Nanobody substitutions at the surface of N-alpha-acetyltransferase 20

The nanobody in this study covered a patch of eukaryotic N-alpha-acetyltransferase 20 made up of a helix rich in aromatic residues, neighboring strands, a loop bearing tyrosine and phenylalanine, and the acidic C-terminal tail. Every structure and every verdict on binding here came from computation, not from experiment.

Target sequence: MTTIRQFTCDDLFLFNNVNLDPLTETYGLSFYLQYLAHWPEYFQVAESPNGDIMGYIMGKAEGLQGNWHGHVTALTVAPEYRKLGVAATLMSGLEHISEKKQAYFVDLFVRVSNKVAVDMYKRLGYSVYRRVLEYYFGDPDEDAFDMRKALSRDVEKKSVIPLAHPVRPEDVD

Starting nanobody: QVQLVESGGALVQPGGSLRLSCAASGFTIFFKQARWYRQAPGKEREWVAGMEEDPDSTSYEDSVKGRFTISRDDARNTVYLQMNSLKPEDTAVYYCNVFDHGSYWGQGTQVTVSS

Structure prediction before any mutation:
């Protein structure tokens, strides 16, 4: 039986298996600690009956007025635990918390080259809102899809109406 | 009110150093992308350096690699650009930009490198 629980500082010493996947974004230690300090309710882990970390989700709530939203910063499932619905369960938990916070939508950024993740998010009800040019630094830089899912507070689903053109980070308002 | 204010621009001789600051008020800069741009007179604005939400993830325009360093002090709500080994072609107005879902700009600070 998979357990969903809040991420703790001790998990930082245990989650290496999950973070070694080359498709997973990894961050400096202080970045994880800041999320744990500011949005602990969004920081959840899926744990196997044996106590193995199967995956985790990290996110936040932010925005003003009609842009009040939940955000998925990282979602990672270990390769050996994939296709067990762990990603969907972790995402559903973040969406539920965002609903309780009266958010209008949930969004995320994903590399345009990550077709597997893009397809997965589409199956979870997310759609491409905009393409953000050169959002991910690298050699070369890579564009992101900004994907969104409207929540129940966005009755008319205005938050997910896609933009007509790609944008550069410096040119958005 | 949301505001970004650049400072630290000055007249400096070639080979010199400057540290530009970009102080944010009305919002917090941690967990956001920060970028520096510059614009010389009569030229288009060009990207200089960037930092992702994780400050360990940085990128630089080729002509400044090894000379410029972008950094962030979350406690002071400030982004920095450390500029070393300055050259006359670095002369420009330098602009700070912060992005998360929208984009915020400062008014710019003038850097002049001449002998």

Residues are numbered sequentially along each chain, not by an antibody scheme. Each candidate was built on the best design so far, the incumbent, and compared with it.

The first candidate, R35L/S59T, ranked far lower than the starting design. The binder's Arg35, in CDR1, had hydrogen-bonded to the backbone of target Glu134 and lain against Phe137 and Pro169, while CDR2 Ser59 also touched Phe137. Leucine cannot make that side-chain bond, but the model found no reliable pose, and either substitution could have been responsible.

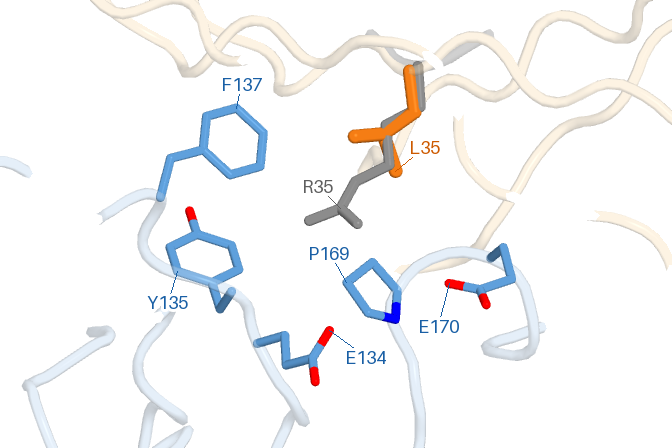
R35L beside target Glu134, Phe137 and Pro169, with the old side chain in gray, the new one in orange and target residues in blue. In every panel, a dashed line is a polar contact in that particular model; a bond that most other predictions lack is treated as absent in the text.

F31N/G50M was much less likely to bind, by the model. The binder's CDR1 Phe31 had nestled among target Gln34, Tyr35, His38 and Trp39, whereas CDR2 Gly50 only grazed Phe137. A small polar asparagine seems a poor substitute in that aromatic cluster, although the paired change and an uncertain pose left the cause open.

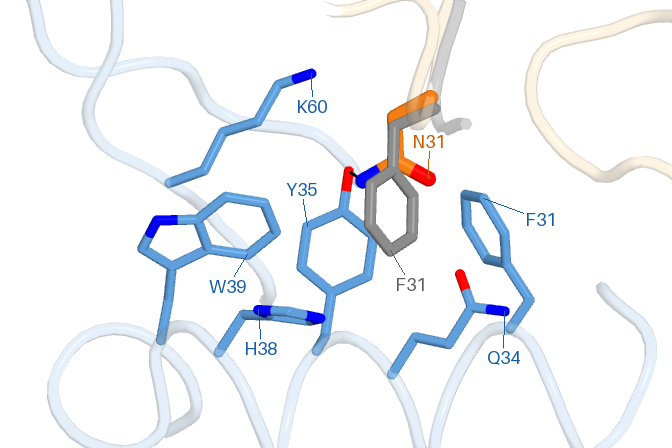
F31N among target Gln34, Tyr35, His38 and Trp39.

The calculation disfavored D56P, in CDR2. Aspartate had only brushed target Gly28, and proline made no lasting contact. Farther away, binder Phe31 lost target Gln34 and Trp39 and its backbone hydrogen bond to Lys60, suggesting that the rigid proline shifted how the nanobody sat.

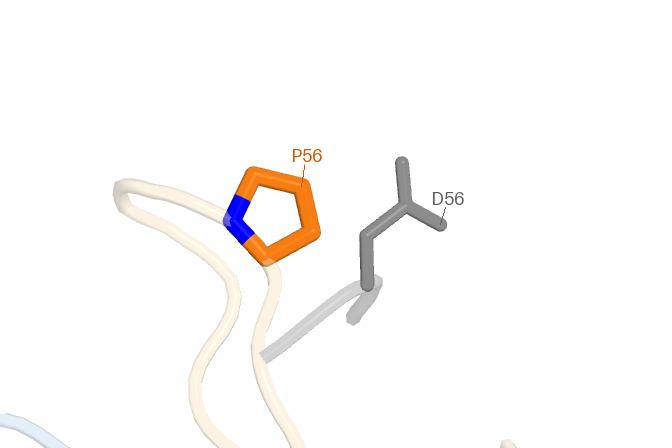
D56P, with the old binder laid onto the new pose and no target residue close enough to draw.

T58A/H101Y ranked about level with the incumbent. Alanine gave up the faint contact of CDR2 Thr58 with target Phe137. In CDR3, His101 had touched target His69, Asp107 and Phe109 and hydrogen-bonded to Asp107. Tyrosine lay against Glu62, Gly63, Asn67 and His69 instead, keeping the backbone bond to Arg130. One set of contacts apparently replaced another, and the starting design stayed.

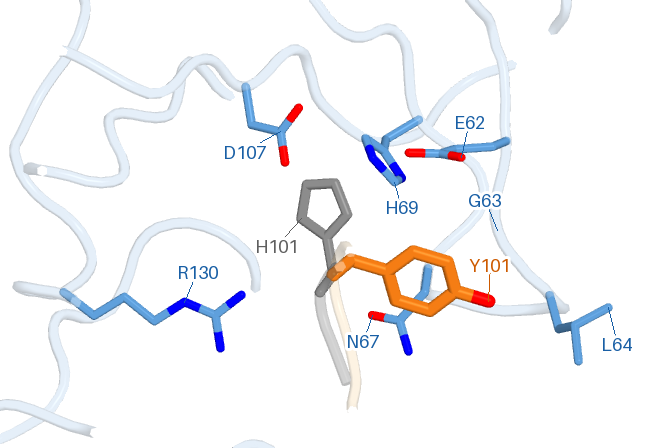
H101Y near target Glu62, Asn67, His69, Asp107 and Arg130.

With E53W, the design ranked lower. CDR2 Glu53 had rested on the target's Phe31, and tryptophan yielded no dependable pose. A large ring might look suited to an aromatic neighbor, but it may have lacked room.

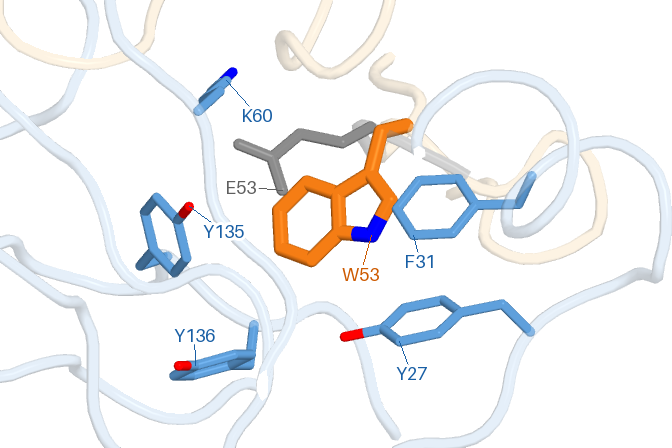
E53W near target Tyr27, Phe31 and Tyr135.

S57I/G102A was favored by the calculation and became the incumbent. CDR2 Ser57 had scarcely reached target Phe137; isoleucine packed against it, and the binder's framework Trp47 joined in. In CDR3, alanine met target Asp173, which glycine had only skimmed. Both substitutions added nonpolar surface where contact had been loose, a plausible source of the gain, though neither was tested alone.

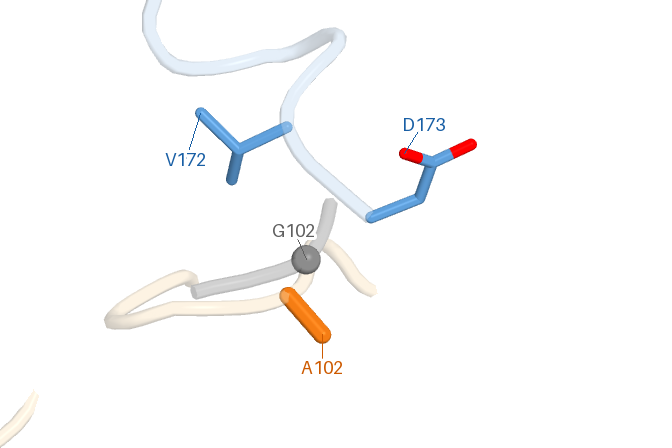
G102A beside target Val172 and Asp173.

D54L/P55S, in CDR2, ranked far lower. Binder Asp54 had lain against target Tyr27, whereas leucine met target Phe31 and Thr73; position 55 made no lasting contact either way. The binder's Phe31 lost His38, its Gln33 lost packing on Tyr135, and its Glu53 left target Phe31. The new hydrophobic contacts seemingly came at the cost of the wider fit.

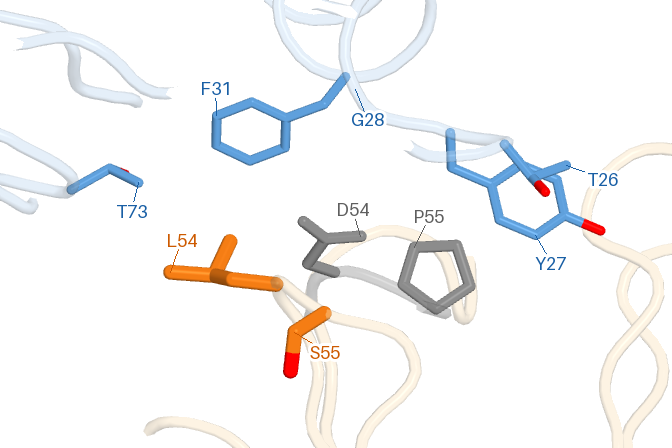
D54L/P55S near target Tyr27, Phe31 and Thr73.

The model found S103A about as likely to bind as the incumbent, and it was not kept. CDR3 Ser103 had hydrogen-bonded to the backbone of target Glu170. Alanine lost that bond and the packing on Val172, but still touched Glu170 and kept the backbone-to-backbone bond with Val172. The main chain probably mattered more here than the hydroxyl.

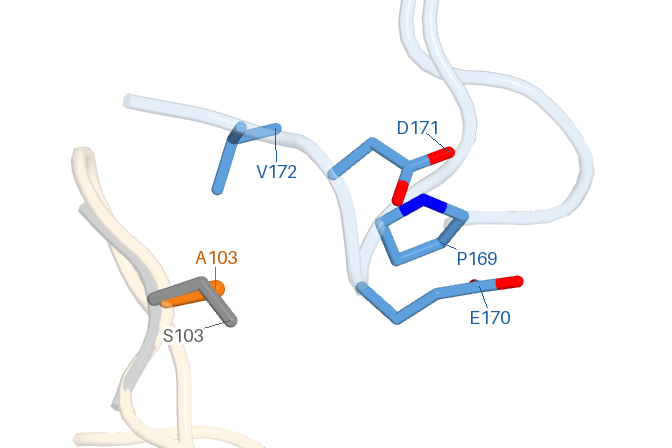
S103A alongside target Glu170 and Val172.

G50R/E53Q also left the ranking essentially unchanged. Arginine at binder position 50 reached target Phe137 and formed a salt bridge with Asp141, while Gln53 traded target Phe31 for a hydrogen bond to Tyr135. However, binder Phe31 lost its contacts with His38 and Lys60. Gains and losses may have canceled, and the incumbent remained.

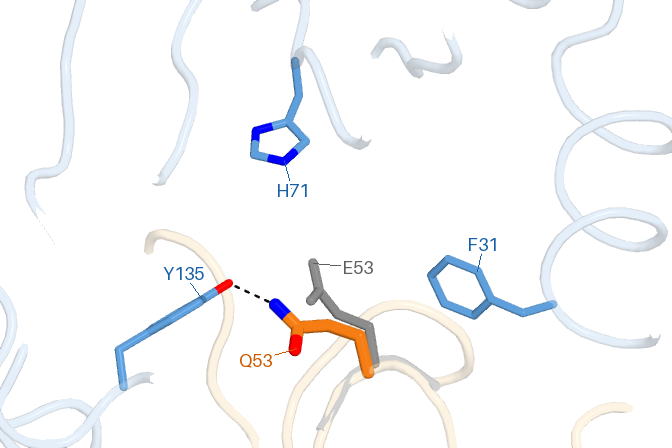
E53Q near target Phe31, His71 and Tyr135.

F99L was neither favored nor disfavored, and was set aside. Leucine in CDR3 touched the same target residues as phenylalanine, namely Tyr135, Pro169 and Val172, although binder Asn97 slipped off Glu170. This site appeared to need hydrophobic bulk more than a ring.

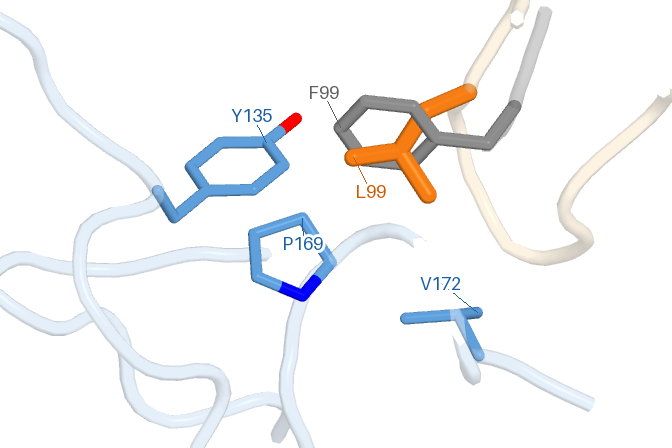
F99L against target Tyr135, Pro169 and Val172.

The calculation strongly disfavored G50L/D54L. The binder's Gly50 had lain at the edge of target Phe137 and its Asp54 against Tyr27, and with leucines there no pose could be trusted. Arginine had been tolerated at position 50, so size alone was an unlikely explanation. Suspicion fell on D54L, now part of two poor candidates but never isolated.

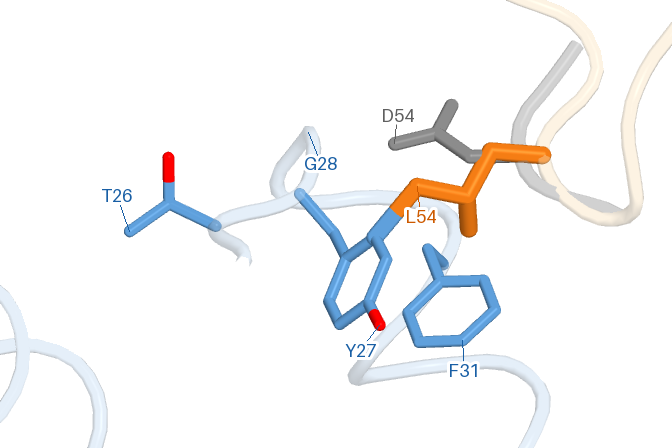
D54L near target Thr26, Tyr27, Gly28 and Phe31.

Q33N ranked higher and joined S57I/G102A in the incumbent. CDR1 Gln33 had packed against target Tyr135 and hydrogen-bonded to its backbone, yet the shorter asparagine hardly touched it. Elsewhere, binder Glu53 gained packing and a hydrogen bond with target Tyr35, and binder Lys32 was no longer close to the like-charged Lys60. Shortening one side chain may have let its neighbors settle better.

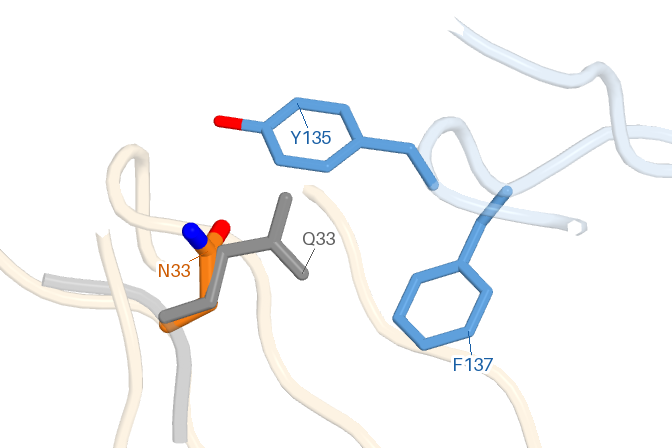
Q33N beside target Tyr135 and Phe137.

F31M/R35K was far less likely to bind, according to the model. Methionine at binder position 31 held no lasting contact with the aromatic cluster. Lys35 still touched target Phe137 and formed a salt bridge with Glu170, but lacked arginine's contact with Pro169 and its bond to the Glu134 backbone. Keeping hydrophobicity at one site and charge at the other was apparently not enough, though the blame could not be divided.

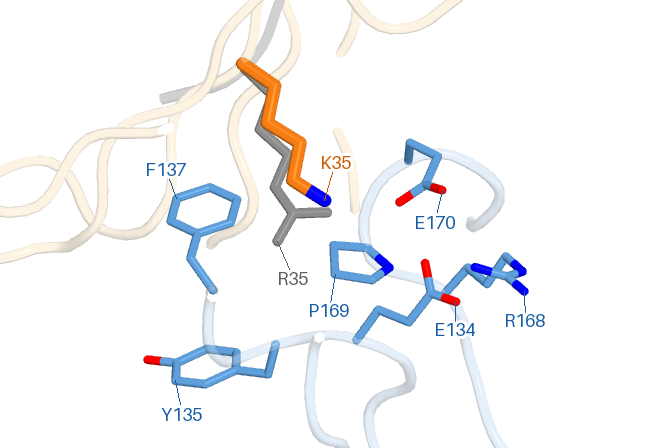
R35K near target Glu134, Phe137, Pro169 and Glu170.

S59Y dropped far down the ranking. Tyrosine touched target Phe137, as serine had, but binder Glu52 lost its hydrogen bond to that residue's backbone and came near the like-charged Glu25. Binder Lys32 also lost its salt bridge with Glu62. The larger side chain probably pushed the binder out of position.

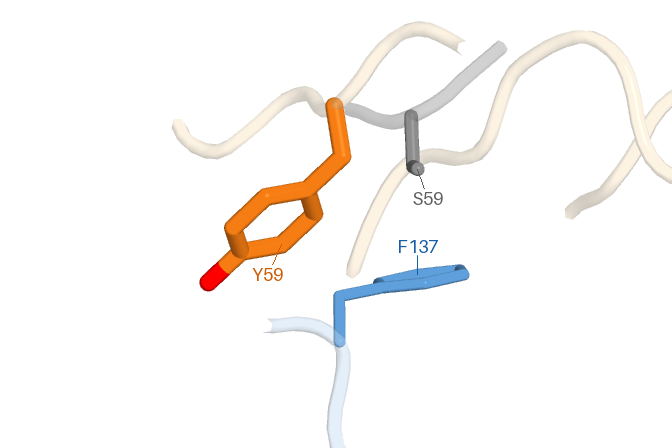
S59Y against target Phe137.

R35F was heavily disfavored and produced no credible pose. Phenylalanine could offer packing to target Phe137 and Pro169, but no side-chain hydrogen bond to Glu134. This lone substitution showed that position 35 was sensitive in itself. Together with the leucine and lysine candidates, it suggested a need for arginine's reach and hydrogen-bonding geometry.

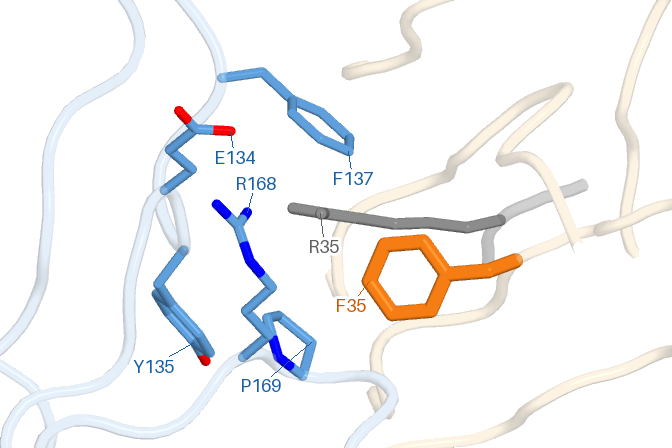
R35F near target Glu134, Phe137 and Pro169.

S59F/A102M ranked much lower as well. The new side chains kept the old partners, target Phe137 and Asp173 respectively, but binder Glu52 again lost its bond to the Phe137 backbone, and Glu53 lost packing on Tyr35. The resemblance to S59Y pointed toward the ring at position 59, without clearing the methionine.

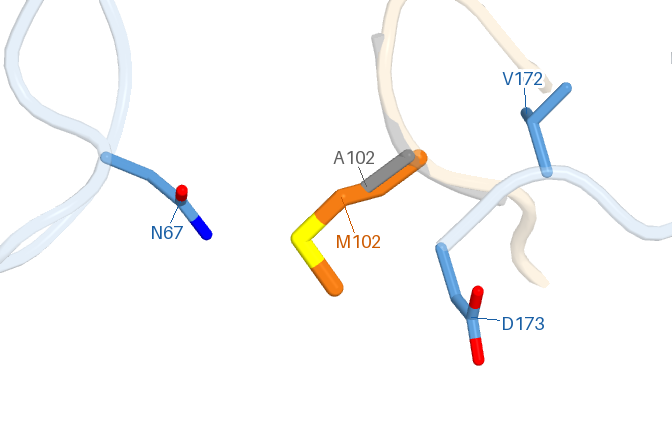
A102M near target Asn67, Val172 and Asp173.

By the model, E52N made binding much less likely. CDR2 Glu52 had both packed against target Phe137 and hydrogen-bonded to its backbone, while the shorter, neutral asparagine barely reached it. Binder Glu53 also lost its hold on target Tyr35. Glutamate's length or charge seemed to anchor this part of the loop.

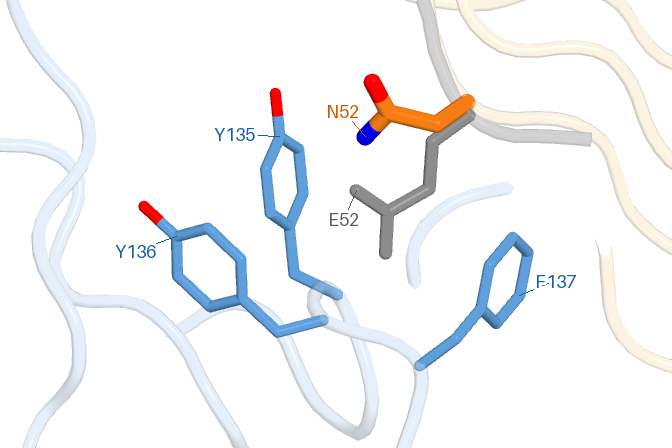
E52N near target Tyr135, Tyr136 and Phe137.

N97R ranked far below the incumbent. CDR3 Asn97 had rested against target Glu170, so a positive charge might have seemed attractive, but no convincing pose emerged. Binder Tyr37, Ser103 and Trp105 already surrounded that glutamate, and arginine may have crowded them.

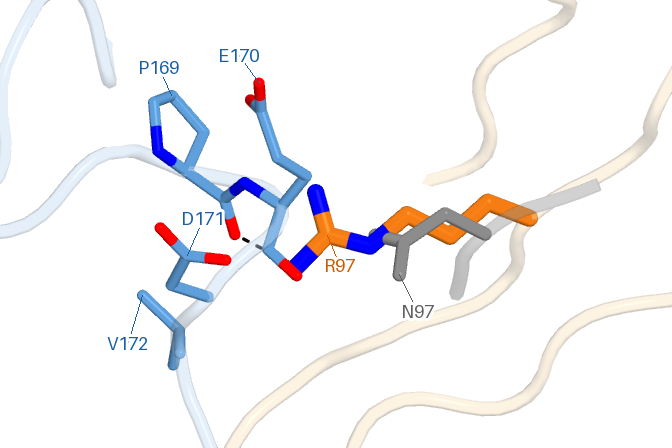
N97R near target Pro169, Glu170, Asp171 and Val172.

The best design overall carried Q33N/S57I/G102A. It ranked far higher than the starting nanobody, and its interface was predicted with confidence.

Final nanobody: QVQLVESGGALVQPGGSLRLSCAASGFTIFFKNARWYRQAPGKEREWVAGMEEDPDITSYEDSVKGRFTISRDDARNTVYLQMNSLKPEDTAVYYCNVFDHASYWGQGTQVTVSS

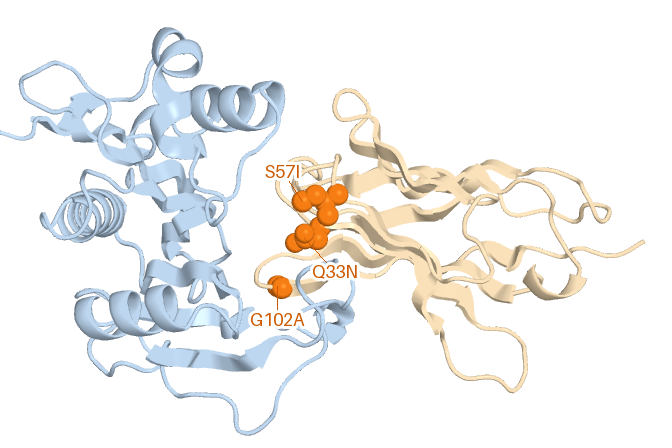
The whole final complex, with the target in pale blue, the binder in pale orange and the side chains that differ from the start as orange spheres.

Against this target, the predictions favor a binder that holds the aromatic helix, the Phe137 loop and the tail together. At the helix, they favor keeping binder Phe31 against target Tyr35, His38 and Trp39, with Glu53 bonded to Tyr35 and Asp54 beside Tyr27. At the loop, they favor binder Arg35 and Glu52 reaching the target backbone, a small Ser59, and the shorter asparagine at position 33. Isoleucine at 57, on target Phe137, and alanine at 102, on Asp173, are favored as a pair.

At the tail, the modelled interface rests on binder Tyr37, a compact Asn97 and Trp105 around target Glu170, a hydrophobic residue at 99, and the backbone of 103 paired with Val172. The predictions argue against rings at binder positions 35 and 59, tryptophan at 53, proline at 56, arginine at 97 and, less certainly, leucine at 54. A new contact or salt bridge brought no predicted benefit when established anchors loosened along with it.